Biochemist: The target is the cell division protein ZapA from Pseudomonadota, and the binder is an antibody Fv. Every structure and binding outcome we discuss comes from a prediction model; none was measured. Residues are numbered sequentially along each chain, with H: for the heavy chain and L: for the light.
Target sequence: MSNTSLGAELQQLSYSLEILIIKEPDIDRKEQLREKLQKVLNIIRELVDANVLAATQEYTKARESVEQVNAKILVAIQDLAKVAETINNVSKALDILEKLLKAAKP
Starting binder: VH: EVQLVESGGGLVQPGGSLRLSCAASGFTLRSYFIHWVRQAPGKGLEWVASILPLVDSTSYADSVKGRFTISADTSKNTAYLQMNSLRAEDTAVYYCARKALYGGPPGLSSGFDYWGQGTLVTVSS VL: DIQMTQSPSSLSASVGDRVTITCRASQSILDFLAWYQQKPGKAPKLLIYSADRLESGVPSRFSGSRSGTDFTLTISSLQPEDFATYYCQQSYDSKYTFGQGTKVEIK
The first step is H:Val55Met/L:Phe32Val, in CDR-H2 and CDR-L1. How would you characterise the binding outcome?

Structural biologist: Strongly impaired binding, by prediction, so the starting design remains the parent. There, H:Val55 only grazes target Ile19, Ile22 and Lys23, while L:Phe32 packs against target Leu37. The variant gives no reliable pose, so its new contacts can't be read. One possible reason is that valine is too small to replace the phenylalanine ring on Leu37, but the two changes aren't separated.

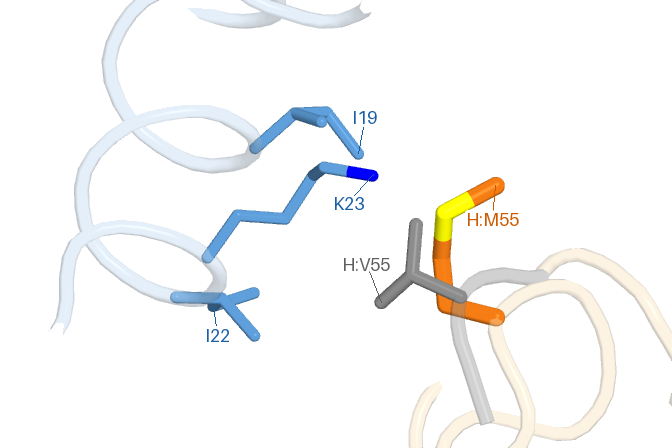
Close-up of H:Val55Met laid onto the earlier design's pose, with the old side chain gray, the new one orange and target Ile19, Ile22 and Lys23 blue. Only one of the repeated predictions is pictured each time, with dashes for its possible hydrogen bonds; some don't hold up in repeat predictions, and the text doesn't count them.

Biochemist: Next is H:Leu54Ile/H:Val55Ile/H:Leu101Pro, two changes in CDR-H2 and one in CDR-H3. Is binding to the target going down?

Structural biologist: No, it is predicted to go up instead, and this triple change becomes the parent. H:Ile55 now packs on target Ile22, where valine had only light contact. H:Pro101 keeps its packing on target Tyr15 but gives up Glu18 and Ile19. H:Ile54 still touches Tyr15 lightly, and H:Phe33 adds packing on Glu18. The larger greasy side chain at H:55 probably suits Ile22, though the gain belongs to the trio as a whole.

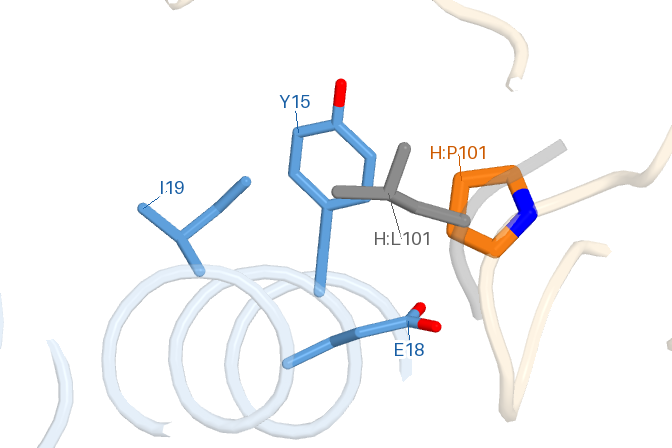
Close-up of H:Leu101Pro with target Tyr15, Glu18 and Ile19.

Biochemist: Now the light chain: L:Phe32Leu in CDR-L1 with L:Ser50Met/L:Asp52Asn in CDR-L2. Should this combination be avoided?

Structural biologist: Yes, predicted binding drops sharply, and the parent stays. In the parent, L:Phe32 packs on target Leu37 and Gln38, L:Ser50 sits at the edge of target Arg45, and L:Asp52 forms a salt bridge with that arginine. The model can't place the variant dependably. Asparagine carries no charge, so losing the salt bridge is a plausible part of the damage, but three changes came together.

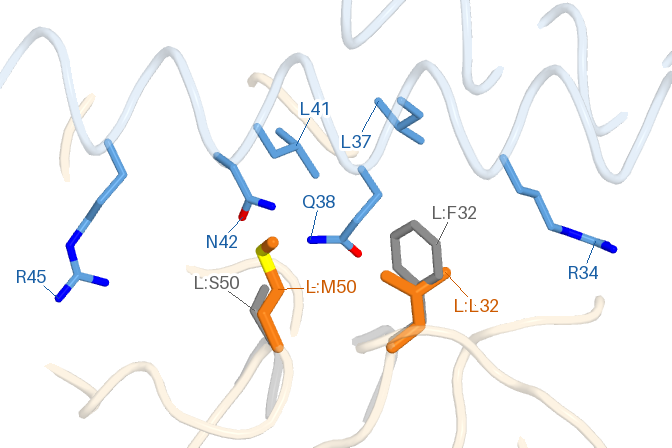
Close-up of L:Phe32Leu and L:Ser50Met with target Arg34, Leu37, Gln38, Leu41, Asn42 and Arg45.

Biochemist: Suppose someone swapped in L:Asp93Gly alone, in CDR-L3. Would that be an upgrade for binding?

Structural biologist: No, a large downgrade in the predictions; the parent is kept. L:Asp93 makes only slight contact with target Arg34, and so does the glycine, so the contacts don't explain the size of the loss. Glycine does remove a negative charge beside a positive one, which may be part of it.

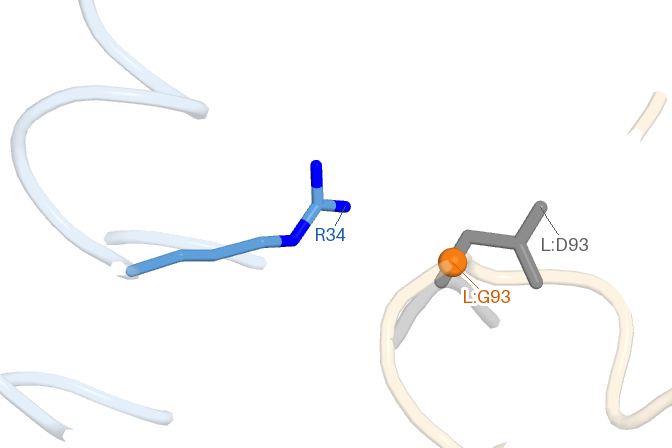
Close-up of L:Asp93Gly with target Arg34.

Biochemist: Then H:Tyr102His/L:Tyr92Glu, one in CDR-H3 and one in CDR-L3. Does the pair damage binding to the target?

Structural biologist: It does; modelled binding suffers badly, and the parent stands. H:Tyr102 packs on target Glu18, Leu37 and Leu41, and its backbone hydrogen-bonds to Glu18. L:Tyr92 packs on target Arg34, with its own backbone hydrogen bond there. No trustworthy pose emerges for the variant. Glutamate might look attractive opposite Arg34, yet the pair replaces two large aromatic side chains with smaller polar ones, which may cost packing. Neither change can be blamed alone.

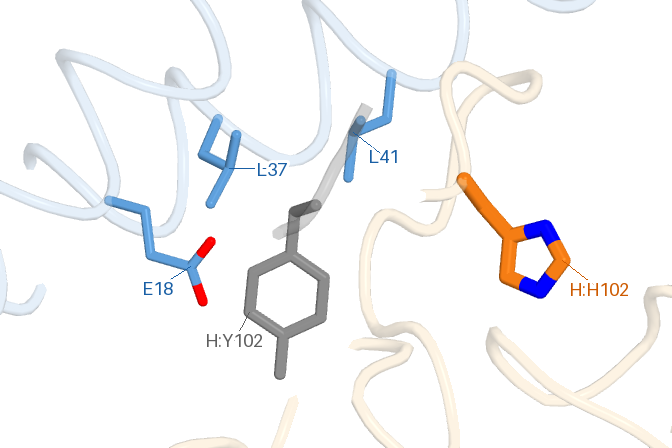
Close-up of H:Tyr102His laid onto the earlier design's pose, with target Glu18, Leu37 and Leu41.

Biochemist: Rate H:Ser31Ile/H:Phe33Met/L:Asp31Ala, which alters CDR-H1 and CDR-L1: helps, hurts or neutral?

Structural biologist: Hurts, and by a lot, according to the model. The parent is unchanged. H:Ile31 gains a backbone hydrogen bond to target Tyr15, where serine had no steady contact. Against that, H:Met33 keeps Ile22 but loses the packing phenylalanine had on Glu18. L:Asp31 had packed on target Gln38 and hydrogen-bonded to it through its backbone; alanine just brushes it. The whole pose also shifts, so the loss can't be pinned on one residue.

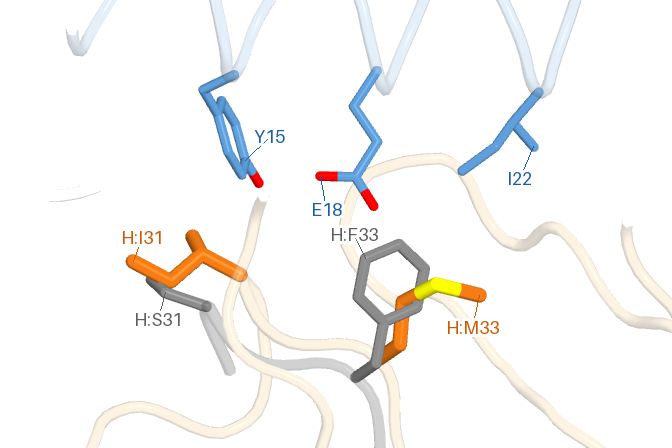
Close-up of H:Phe33Met and H:Ser31Ile with target Tyr15, Glu18 and Ile22.

Biochemist: Characterise the binding outcome of H:Gly104Leu, a single change in CDR-H3.

Structural biologist: Improved binding, by prediction, and H:Leu104 enters the parent. The contacts don't say why: glycine slightly touched target Gln11, and leucine shows no steady target contact at all. Leucine may help by restraining the loop, since glycine is the most flexible residue, but that is only an inference.

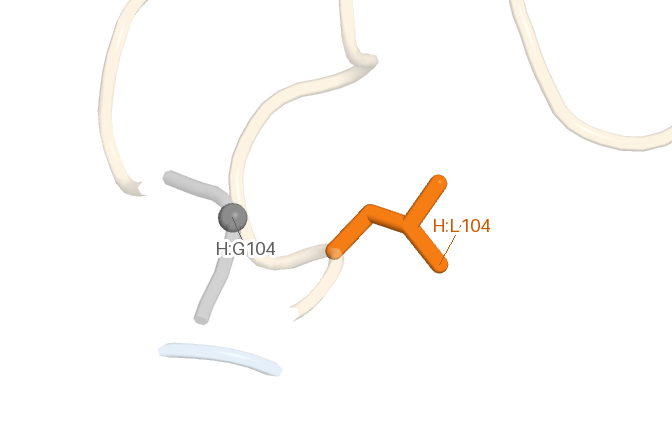
Close-up of H:Gly104Leu with the old binder laid onto the new pose; no target residue is close enough to be drawn.

Biochemist: H:Pro101Ala revisits a CDR-H3 position that changed earlier. After it, does binding go down?

Structural biologist: Yes, the prediction goes down, and steeply. H:Pro101 stays in the parent. Proline packs on target Tyr15; alanine only skims Tyr15 and Glu18. This change was made alone, so the loss is its own. Alanine's smaller side chain probably leaves Tyr15 poorly covered.

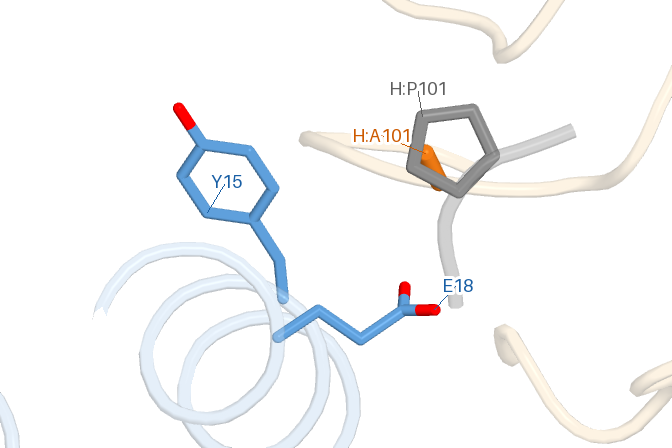
Close-up of H:Pro101Ala with target Tyr15 and Glu18.

Biochemist: Should L:Asp31His/L:Phe32Ala, neighbours in CDR-L1, be avoided?

Structural biologist: Yes, computed binding falls heavily, and the parent remains. L:Asp31 holds target Gln38 by packing and a backbone hydrogen bond, and L:Phe32 packs on Leu37 and Gln38. The variant has no pose firm enough to interpret. Alanine removes the whole aromatic ring, a likely loss of packing, but histidine's share is unknown.

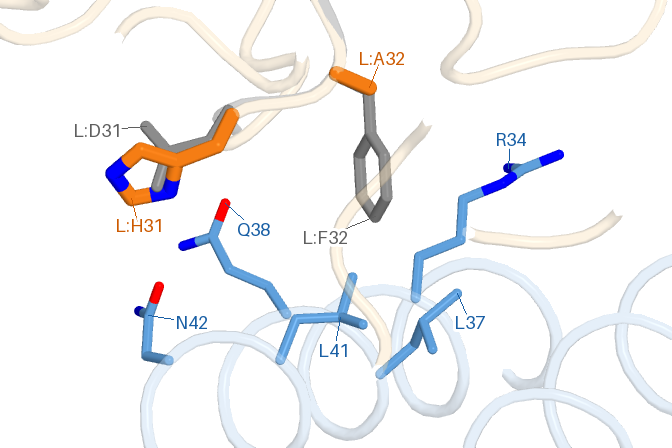
Close-up of L:Asp31His and L:Phe32Ala laid onto the earlier design's pose, with target Arg34, Leu37, Gln38, Leu41 and Asn42.

Biochemist: Suppose someone swapped in H:Leu52Tyr/L:Phe32Leu, in CDR-H2 and CDR-L1. An upgrade?

Structural biologist: No, a marked downgrade in predicted binding, so neither change is carried forward. H:Leu52 lightly touches target Ile19 and Ile22, and L:Phe32 covers Leu37 and Gln38. Once more the model finds no dependable arrangement. Tyrosine is bulkier and more polar than leucine, which may fit poorly beside two isoleucines, while leucine at L:32 gives up aromatic surface. The two effects aren't separated.

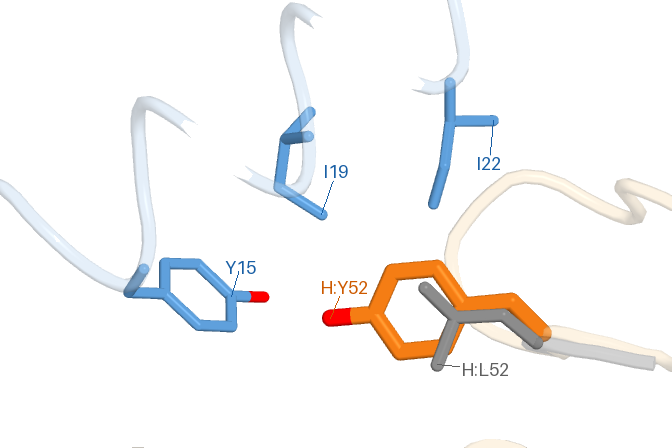
Close-up of H:Leu52Tyr laid onto the earlier design's pose, with target Tyr15, Ile19 and Ile22.

Biochemist: Does H:Lys99Arg/L:Arg53Ser, in CDR-H3 and CDR-L2, damage binding to the target?

Structural biologist: It doesn't; predicted binding improves, and both changes join the parent. H:Arg99 keeps the salt bridge to target Glu18 that lysine made. L:Arg53 had packed on target Arg45 despite the like charge, and serine now makes only marginal contact. Arginine preserves the positive charge Glu18 needs, but the contacts don't show which change brings the gain.

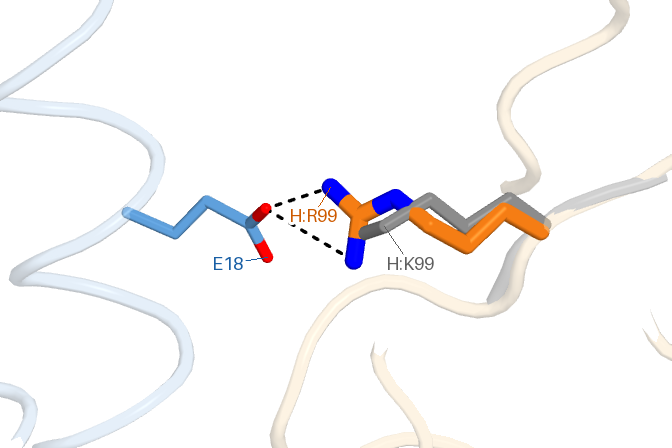
Close-up of H:Lys99Arg with target Glu18.

Biochemist: Rate H:Tyr102Ile, this time alone: helps, hurts or neutral?

Structural biologist: Hurts, plainly though less drastically than many steps, in the model's view. H:Tyr102 stays. In the current parent it packs on target Ser14, Glu18, Leu37 and Leu41. Isoleucine keeps all but Ser14, keeps the backbone hydrogen bond to Glu18, and gains a backbone-to-backbone one with Tyr15. Elsewhere, H:Leu104 loses its packing on Tyr15 and L:Phe32 its packing on Gln38. The likely reason is isoleucine's smaller, non-aromatic surface.

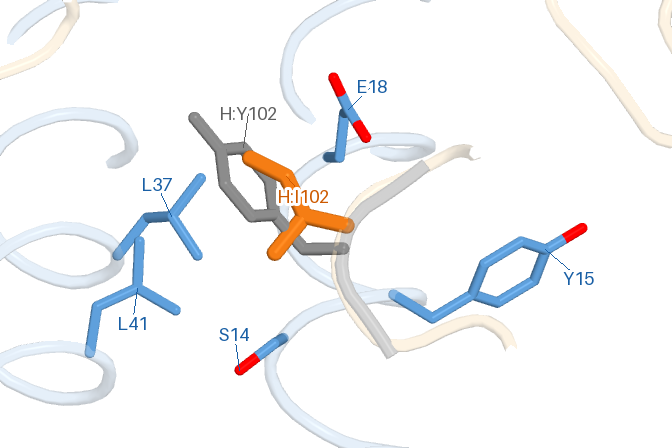
Close-up of H:Tyr102Ile with target Ser14, Tyr15, Glu18, Leu37 and Leu41.

Biochemist: Characterise the outcome of H:Tyr102Thr/L:Asp31Tyr/L:Tyr92Glu, spread over CDR-H3, CDR-L1 and CDR-L3.

Structural biologist: Severely impaired binding, as predicted; the parent holds. The step replaces H:Tyr102 on its four-residue patch, L:Asp31 on target Gln38 and L:Tyr92 on target Arg34. The variant's pose is too uncertain to show what takes their place. Threonine is far smaller than tyrosine, so lost packing is a reasonable suspicion, without dividing the blame among the three.

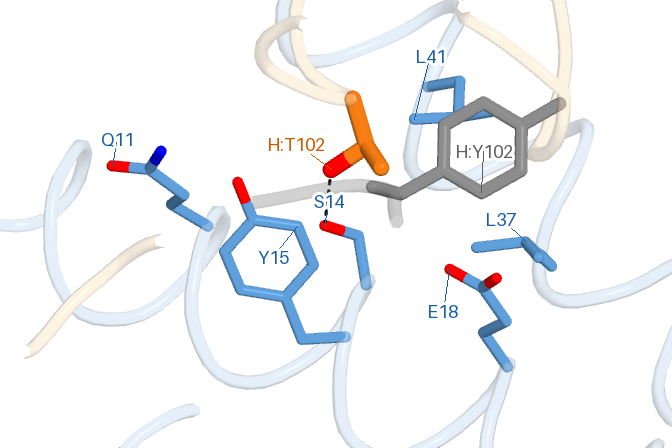
Close-up of H:Tyr102Thr with target Gln11, Ser14, Tyr15, Glu18, Leu37 and Leu41.

Biochemist: With H:Ala100Glu/H:Pro105Thr in CDR-H3 and L:Ser53Arg in CDR-L2, is binding going down?

Structural biologist: No, it stays about level in the predictions, and the parent is retained. H:Glu100, like alanine, has no steady target contact, and H:Thr105 gains a faint touch on target Gln11. L:Arg53 packs on target Arg45 again, like charges and all. H:Tyr102 gains a backbone-to-backbone hydrogen bond with Tyr15, while H:Leu104 loses its packing there. Small gains and losses may cancel.

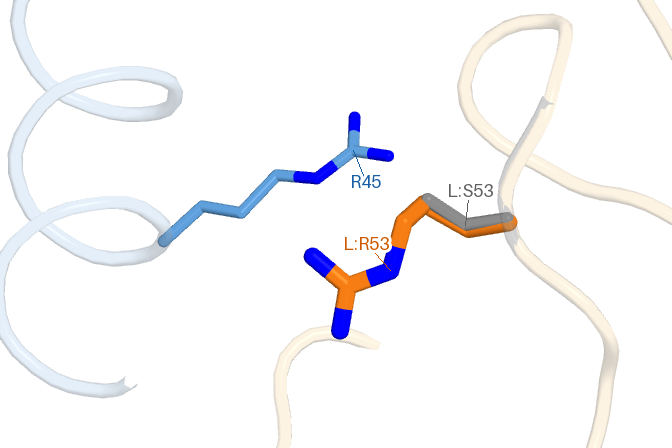
Close-up of L:Ser53Arg with target Arg45.

Biochemist: Should H:Ile55Leu/L:Leu30Ala, in CDR-H2 and CDR-L1, be avoided?

Structural biologist: Yes, expected binding drops a long way, and the parent keeps both residues. H:Ile55 packs on target Ile22; L:Leu30 packs on target Arg34, Glu35 and Gln38. The variant can't be placed with any assurance. Alanine is much smaller than leucine and probably covers those three residues poorly, though H:Ile55Leu may contribute.

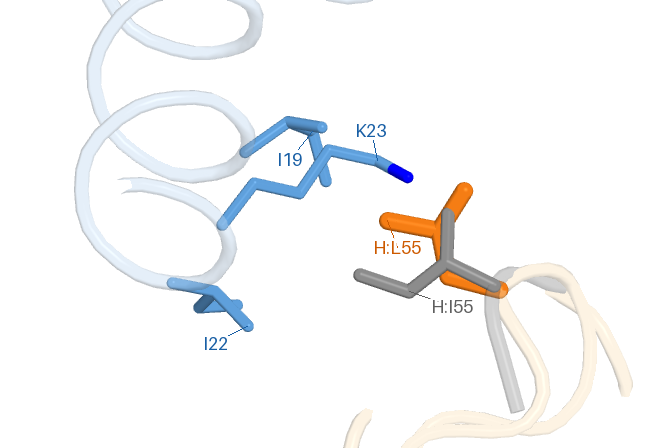
Close-up of H:Ile55Leu laid onto the earlier design's pose, with target Ile19, Ile22 and Lys23.

Biochemist: Suppose L:Leu30Ile were swapped in alone. Would that be an upgrade?

Structural biologist: No, a steep downgrade by prediction, so L:Leu30 remains. Leucine and isoleucine are equally greasy and equal in size, differing only in where they branch. Side-chain shape may therefore matter against Arg34, Glu35 and Gln38, but without a settled pose the contacts can't confirm it.

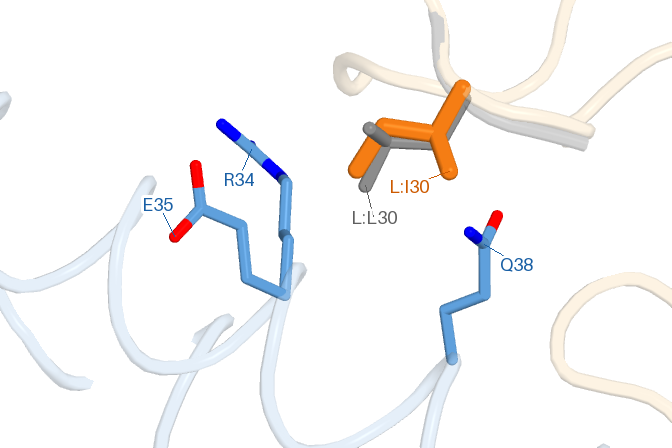
Close-up of L:Leu30Ile laid onto the earlier design's pose, with target Arg34, Glu35 and Gln38.

Biochemist: Last, H:Tyr102Ile/H:Leu108Gly in CDR-H3 with L:Phe32Tyr in CDR-L1. Does this damage binding?

Structural biologist: It does; predicted binding suffers greatly, and the parent stands. H:Leu108 packs on target Ile44 and Arg45, and glycine has no side chain to do that. H:Tyr102Ile was already unfavorable alone, so it may add to the loss. L:Phe32Tyr keeps the ring but adds a polar group; its own effect is hidden here, as no clear pose results.

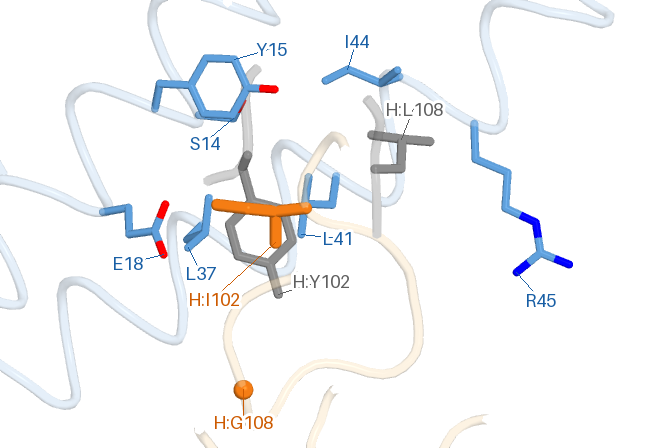
Close-up of H:Tyr102Ile and H:Leu108Gly with target Ser14, Tyr15, Glu18, Leu37, Leu41, Ile44 and Arg45.

Biochemist: So which design finishes best?

Structural biologist: The one reached with H:Lys99Arg/L:Arg53Ser, which also carries H:Leu54Ile, H:Val55Ile, H:Leu101Pro and H:Gly104Leu. It is predicted to bind far better than the start.
Final binder: VH: EVQLVESGGGLVQPGGSLRLSCAASGFTLRSYFIHWVRQAPGKGLEWVASILPIIDSTSYADSVKGRFTISADTSKNTAYLQMNSLRAEDTAVYYCARRAPYGLPPGLSSGFDYWGQGTLVTVSS VL: DIQMTQSPSSLSASVGDRVTITCRASQSILDFLAWYQQKPGKAPKLLIYSADSLESGVPSRFSGSRSGTDFTLTISSLQPEDFATYYCQQSYDSKYTFGQGTKVEIK

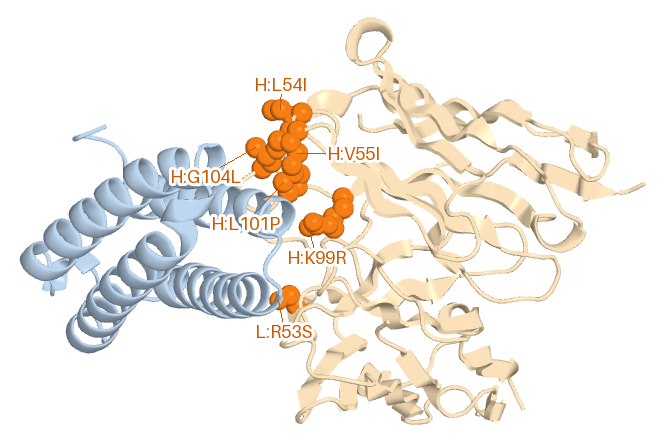
The whole final complex, with the target pale blue, the binder pale orange and the side chains that differ from the start shown as orange spheres.

Biochemist: What does this target want from a binder?

Structural biologist: The predictions favor a greasy, well-filled surface framed by a few charges. On the heavy chain, keep tyrosine at H:102, over Ser14, Glu18, Leu37 and Leu41; isoleucine is worse even alone. Keep proline at H:101 against Tyr15, since alanine alone costs a great deal. Leucine at H:104 beats glycine, for reasons the contacts leave open. A positive residue at H:99 pairs with Glu18. Isoleucine at H:55 suits Ile22, and H:Phe33 and H:Leu108 add packing, though these three were tested only in combinations.

On the light chain, keep leucine at L:30, where even isoleucine fails, and aspartate at L:93. Phenylalanine at L:32 looks valuable: every step replacing it fails, but always alongside other changes. The same doubt covers L:Asp31 on Gln38, L:Tyr92 on Arg34 and L:Asp52, the salt-bridge partner of Arg45. L:53 seems tolerant, with serine and arginine both appearing in designs that score alike.

Avoid shrinking the packing residues, and don't assume that a similar side chain, or an opposite charge, will do the same job.